User: How can a nanobody grip a site where exposed backbone and hydrophobic patches lie among charged side chains? The target is a bacterial cupin, possibly just one domain of it.

Target: MVRAEELRWEDCSAALPRGPKCATLEGDRTVANVPFTYRLKIPDGYHIPPHVHPADGHLTVITGTLNIGWGDKFDVKATKPMPAGSFIVIPRGARHFYWTQGETIVQSHGIGPWGVTYVNPADDPRKR

Starting nanobody: EVQLVESGGRLVRTGGSLRLSCAASGFTDDNYYVGWFRQAPGKEREVVAAILLAVGYTTHASFVKGRFTISRDNAKNTVYLQMNSLKPEDTAVYYCAASSGGNSWYPEDYAYWGQGTQVTVSS

Computed backbone of the complex, before any changes:
Amino acid sequence: MVRAEELRWEDCSAALPRGPKCATLEGDRTVANVPFTYRLKIPDGYHIPPHVHPADGHLTVITGTLNIGWGDKFDVKATKPMPAGSFIVIPRGARHFYWTQGETIVQSHGIGPWGVTYVNPADDPRKR
Amino acid sequence: EVQLVESGGRLVRTGGSLRLSCAASGFTDDNYYVGWFRQAPGKEREVVAAILLAVGYTTHASFVKGRFTISRDNAKNTVYLQMNSLKPEDTAVYYCAASSGGNSWYPEDYAYWGQGTQVTVSS
Repeated sequence: MVRAEELRWEDCSAALPRGPKCATLEGDRTVANVPFTYRLKIPDGYHIPPHVHPADGHLTVITGTLNIGWGDKFDVKATKPMPAGSFIVIPRGARHFYWTQGETIVQSHGIGPWGVTYVNPADDPRKR
Repeated sequence: EVQLVESGGRLVRTGGSLRLSCAASGFTDDNYYVGWFRQAPGKEREVVAAILLAVGYTTHASFVKGRFTISRDNAKNTVYLQMNSLKPEDTAVYYCAASSGGNSWYPEDYAYWGQGTQVTVSS
């Protein structure tokens, strides 16, 4: 059992542009075939460029609004809002992008390994 | 080619108001933040406010406490910073910038920068 006030917030992986904090609830998302659950605390007005994951992502919005769009090109007008309480499954390999309104907390659940691969390599913060 | 040109910086008295303008051109679409940053002598460049041109979504730094408002014109060619209730602490060079990525808060996410306009607030 993990109460909300017990969450240990750390900087998220270098796969994401600077800003979000991450807290692990369950497992190790780098390990293959192991269930993971973690939360992301994402700043207001944050963008994640088009990317894919190596596993299905089960996302629940806890607070704030996560705007999601699909495809290879970031397009704010093509996004749909996911306010607090919203749920989505992002299929493995599905090309998608996000932006936030307000400080937004999302919970992500899946089976590892987890990761982020950007559609455009120039968007990868690990590559400058 | 993206170009950003600031104007409107000048000397004003404490409590006064000032509007800065940023003329923006050369964008291929409107999925960018245009932000106002400031840099006081001896300090790091910091975000003041940003606007997502496509939909007009705005963010403001907490230290402006509703005193500053970012806006854009209908053609999305000019971004404004309305500065009210100015304090000596607001003295800085103000920069207009446009993002290359999606984060509105950090200078490293802004690829295009203007030359800056000086704002001086006297006691």

Reply: It has to replace the hydrogen bonds that water supplies, cover nonpolar surface and accommodate the charges. All structures and outcomes here are computed rather than measured, so they may be mistaken. Numbering runs sequentially along each chain, and mutations are always in the binder.

User: What happens in the first trial, Y33I in CDR1 with Y106R in CDR3?

Reply: Predicted affinity falls, so the starting design stays. Y33 hydrogen-bonds to the target's G45 backbone and rests against G45 and H47, while Y106 lies on target R18 and G19. The variant has no reliable pose to explain the loss.

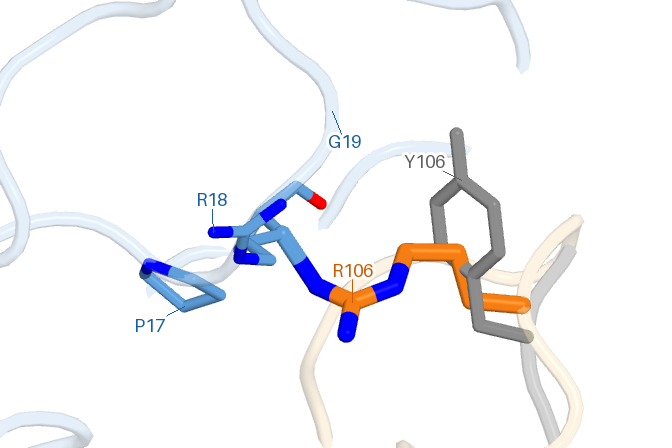
Y106R beside target P17, R18 and G19, with the old side chain gray, the new one orange and target residues blue. Here and below, any dashes link polar atoms that lie close in one sampled model; the discussion ignores those that don't recur across predictions.

User: And Y33T alone?

Reply: Predicted affinity rises, and T33 is kept. Threonine only grazes target H47, but binder S104 now bonds to the G45 backbone and T59 meets target D44. These adjustments may outweigh hydrogen bonds lost elsewhere.

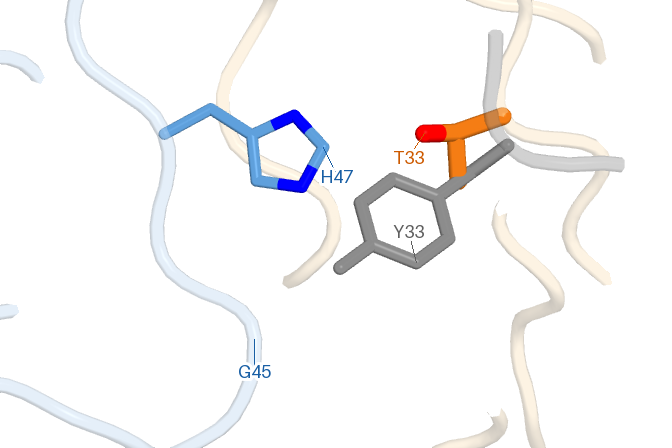
Y33T beside target G45 and H47.

User: What about W105N and Y106E in CDR3?

Reply: They lower predicted affinity and are dropped. W105 covers target P43 and D44, bonding to the D44 backbone, and Y106 covers R18 and G19. Their smaller, polar replacements hardly reach that surface, suggesting that lost packing is the cost.

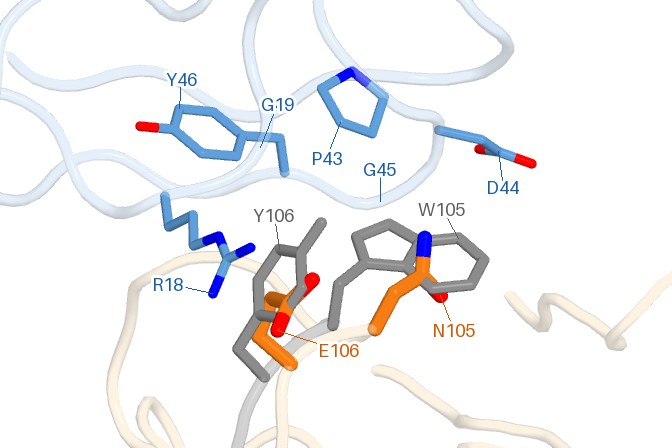
W105N and Y106E near target R18, G19, P43 and D44.

User: How do S104L and E108D fare in that loop?

Reply: Predicted affinity falls, so neither stays. D108 preserves the salt bridge to target R18, but leucine trades serine's hydrogen bond to target G45 for packing. Backbone hydrogen bonds from the binder to target H47 and R128 also disappear, which may contribute.

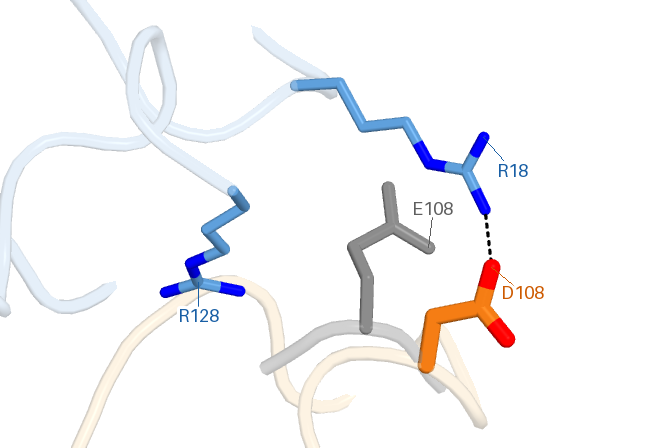
E108D beside target R18 and R128.

User: What does G101F with Y106R do?

Reply: This CDR3 pair raises predicted affinity and joins the best design so far. Where glycine makes little contact, F101 presses against target H47, P49, D123 and R128. That plausibly offsets placing R106 near the target's equally positive R18 and losing binder E108's salt bridge.

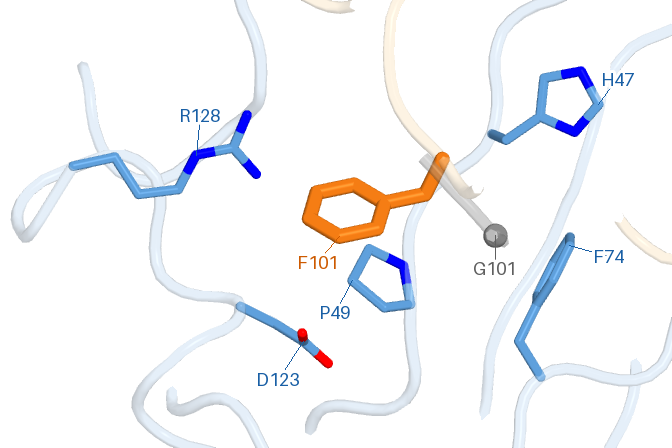
G101F among target H47, P49, F74, D123 and R128.

User: And A54W in CDR2 with S104G?

Reply: Predicted affinity falls sharply, and both are discarded. A54 fits against target V76 and K77, and S104 hydrogen-bonds to target G45. Tryptophan might crowd its site and glycine loosen the loop, but without a dependable pose these are guesses.

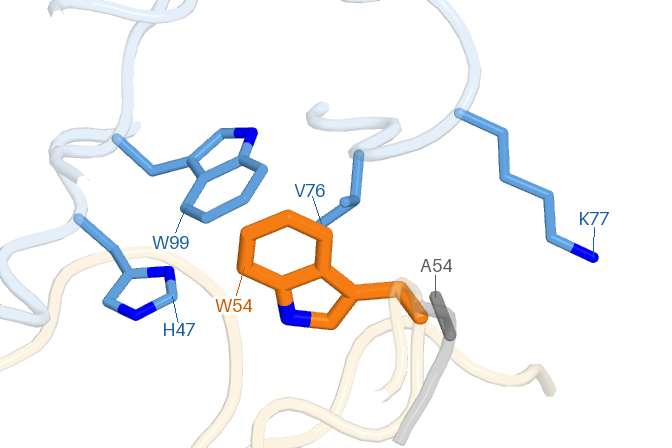
A54W, laid onto the earlier design's pose, near target H47, V76, K77 and W99.

User: What comes of T33W with S104V?

Reply: A rise in predicted affinity carries both forward. W33 covers target G45 and H47, far more than threonine reaches. V104 loses serine's side-chain hydrogen bond but keeps the backbone pairing with G45. Binder S99 and S100 gain bonds to H47, so the benefit may be shared.

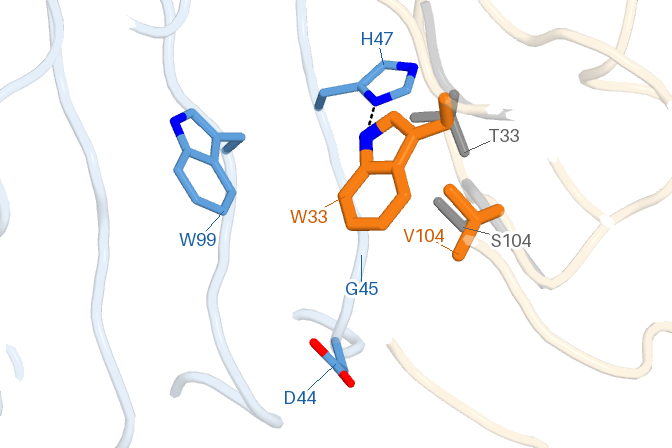
T33W and S104V near target D44, G45, H47 and W99.

User: Does S100R in CDR3 change anything?

Reply: Predicted affinity holds about level, and S100 stays. Either residue bonds to target H47 through its backbone, which probably makes the side chain matter little.

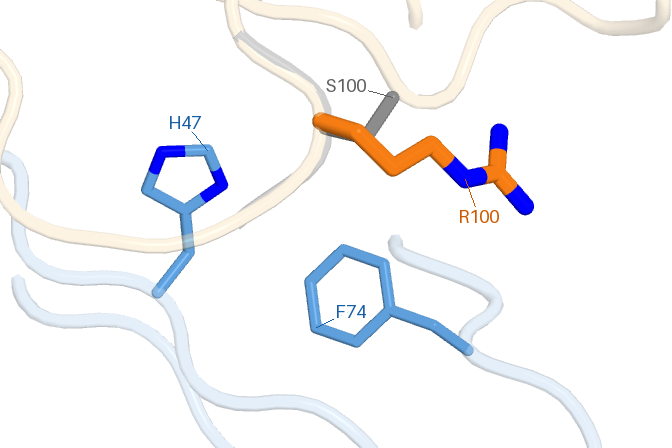
S100R beside target H47 and F74.

User: How about N31G in CDR1 with R106Y?

Reply: Predicted affinity drops steeply, so neither is kept. N31 lies along target F74 to V76, bonding to the backbone of F74 and V76. Glycine gives this up for a backbone bond to target H47. Y106 removes the like-charge pairing with target R18, so I suspect the lost asparagine, though it is not tested alone.

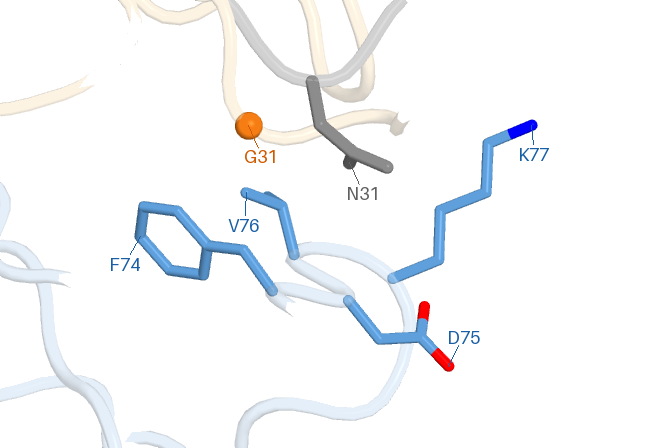
N31G beside target F74, D75, V76 and K77.

User: And F101Q?

Reply: Predicted affinity is essentially unchanged, leaving F101 in place. Glutamine loses contact with target D123 but still rests on P49, which may be enough to match phenylalanine.

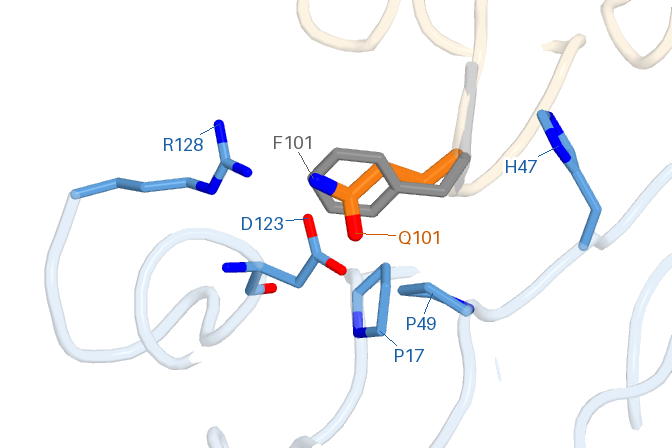
F101Q near target H47, P49 and D123.

User: What about F101W with N103S, also in CDR3?

Reply: Predicted affinity rises, and both enter the best design so far. Beyond phenylalanine's contacts with target P49 and D123, W101 reaches H47, I48 and F74, and its ring NH can supply the new hydrogen bond to D123. This likely outweighs losing N103's bond to the target's R18 backbone and its packing against Y46.

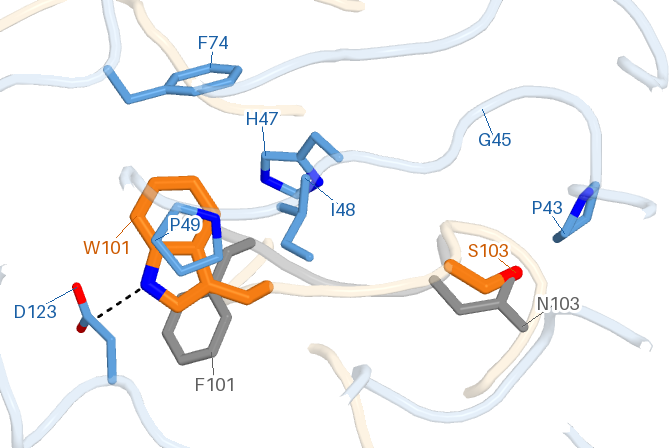
F101W and N103S near target G45, H47, I48, P49, F74 and D123.

User: What does Y57F in CDR2 do?

Reply: It lowers predicted affinity, so tyrosine stays. The ring still lies against target W99 and Q101, but the hydrogen bonds to target D44 and the target's G102 backbone vanish. This single mutation points to the hydroxyl's value.

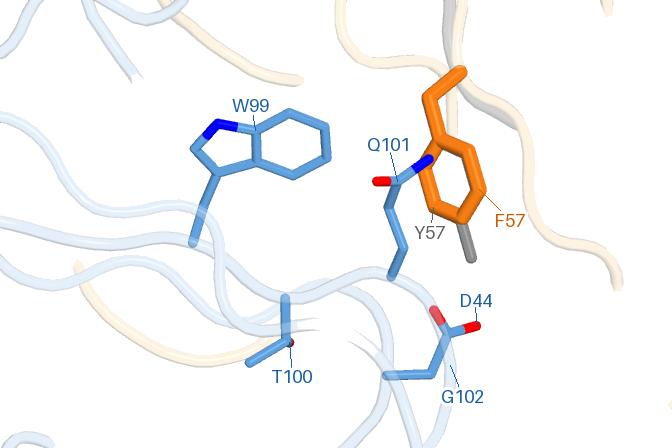
Y57F among target D44, W99, Q101 and G102.

User: And W33Y with S103W?

Reply: Predicted affinity falls, and the pair is set aside. W103 adds packing against target G19, P43 and Y46, where serine contributes little. However, Y33 loses target G45, and W101 loses target I48, F74 and its bond to D123. The new contacts seem to displace better ones.

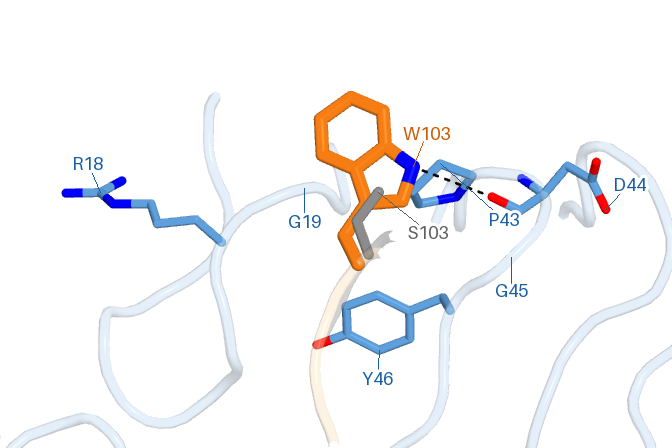
S103W near target G19, P43, D44 and Y46.

User: How does the trial of S99D and W101G in CDR3 turn out?

Reply: The fall in predicted affinity is large, and neither is retained. D99 loses serine's bond to target H47, while glycine gives up tryptophan's broad packing and its bond to target D123. Binder W33 also leaves H47, so support around that histidine appears to unravel.

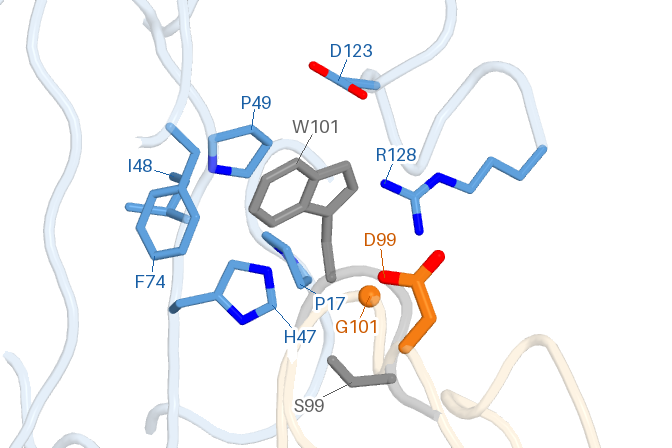
S99D and W101G near target H47, I48, P49, F74 and D123.

User: What happens with Y57W and V104Y?

Reply: Predicted affinity falls a long way, so Y57 and V104 remain. Tryptophan lacks the hydroxyl that Y57 offers target D44, and tyrosine may be too bulky where V104 pairs with target G45. The variant cannot be placed confidently, leaving the cause uncertain.

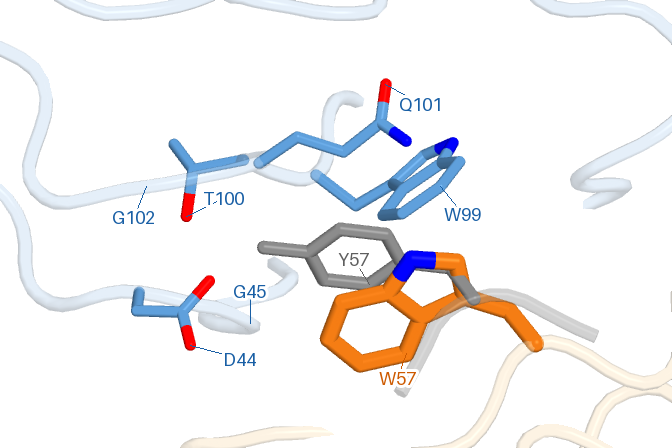
Y57W near target D44, W99, Q101 and G102.

User: And G102Y with R106Y in CDR3?

Reply: Together they sharply lower predicted affinity and are dropped. Y102 keeps glycine's backbone pairing with target H47 and adds contacts with P17, P49 and R128, while Y106 still touches target R18. Binder W33 and W101 both lose H47, which may matter, but the contacts do not fully explain so large a fall.

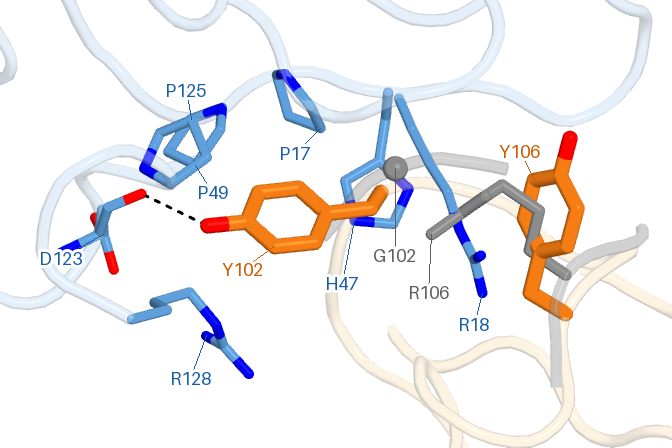
G102Y and R106Y near target P17, R18, H47, P49 and R128.

User: What about T59P in CDR2?

Reply: Predicted affinity barely moves, and T59 stays. Proline replaces a hydrogen bond to target D44 with packing on the same residue, apparently an even trade.

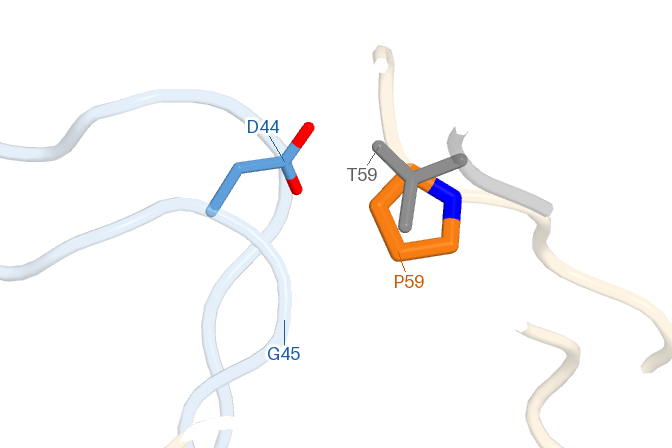
T59P beside target D44 and G45.

User: Which design is best overall?

Reply: The one carrying Y33W, G101W, N103S, S104V and Y106R, with a confidently modelled interface and predicted affinity far above the start.

Final nanobody: EVQLVESGGRLVRTGGSLRLSCAASGFTDDNYWVGWFRQAPGKEREVVAAILLAVGYTTHASFVKGRFTISRDNAKNTVYLQMNSLKPEDTAVYYCAASSWGSVWRPEDYAYWGQGTQVTVSS

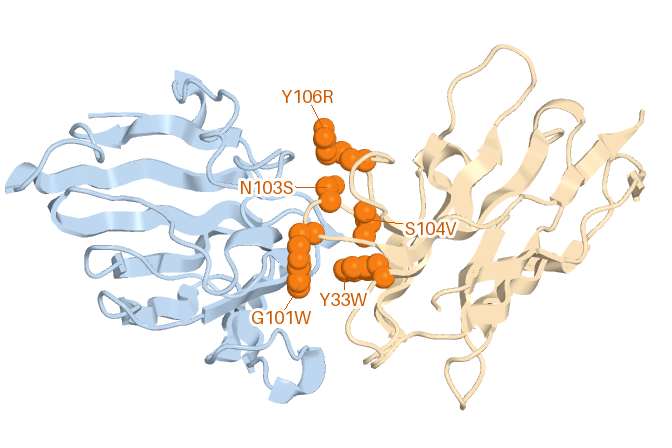
The final complex, with the target pale blue, the binder pale orange and side chains that differ from the start as orange spheres.

User: So what does this target want from a binder?

Reply: The predictions favor aromatic packing around target H47, supported by hydrogen bonds to exposed backbone. Binder W33 and W101 provide that packing, with W101 also bonding to target D123 and S99 to H47. Compact binder residues, G102 and V104, pair with the backbone of target H47 and G45.

Elsewhere, they favor tyrosine with its hydroxyl at binder position 57, asparagine at 31 against the target's F74 to V76 stretch, and a small residue at 54, which joins L52 and V55 on target V76. Binder positions 59 and 100 tolerate the substitutions tried.

The designs with lower predicted affinity suggest avoiding bulky side chains at binder positions 54 and 102 to 104, glycine at 31 or 101, and the loss of W105. Most of that evidence comes from paired mutations, so individual blame is tentative. Extra contact appears to help most when it preserves the packing around target H47.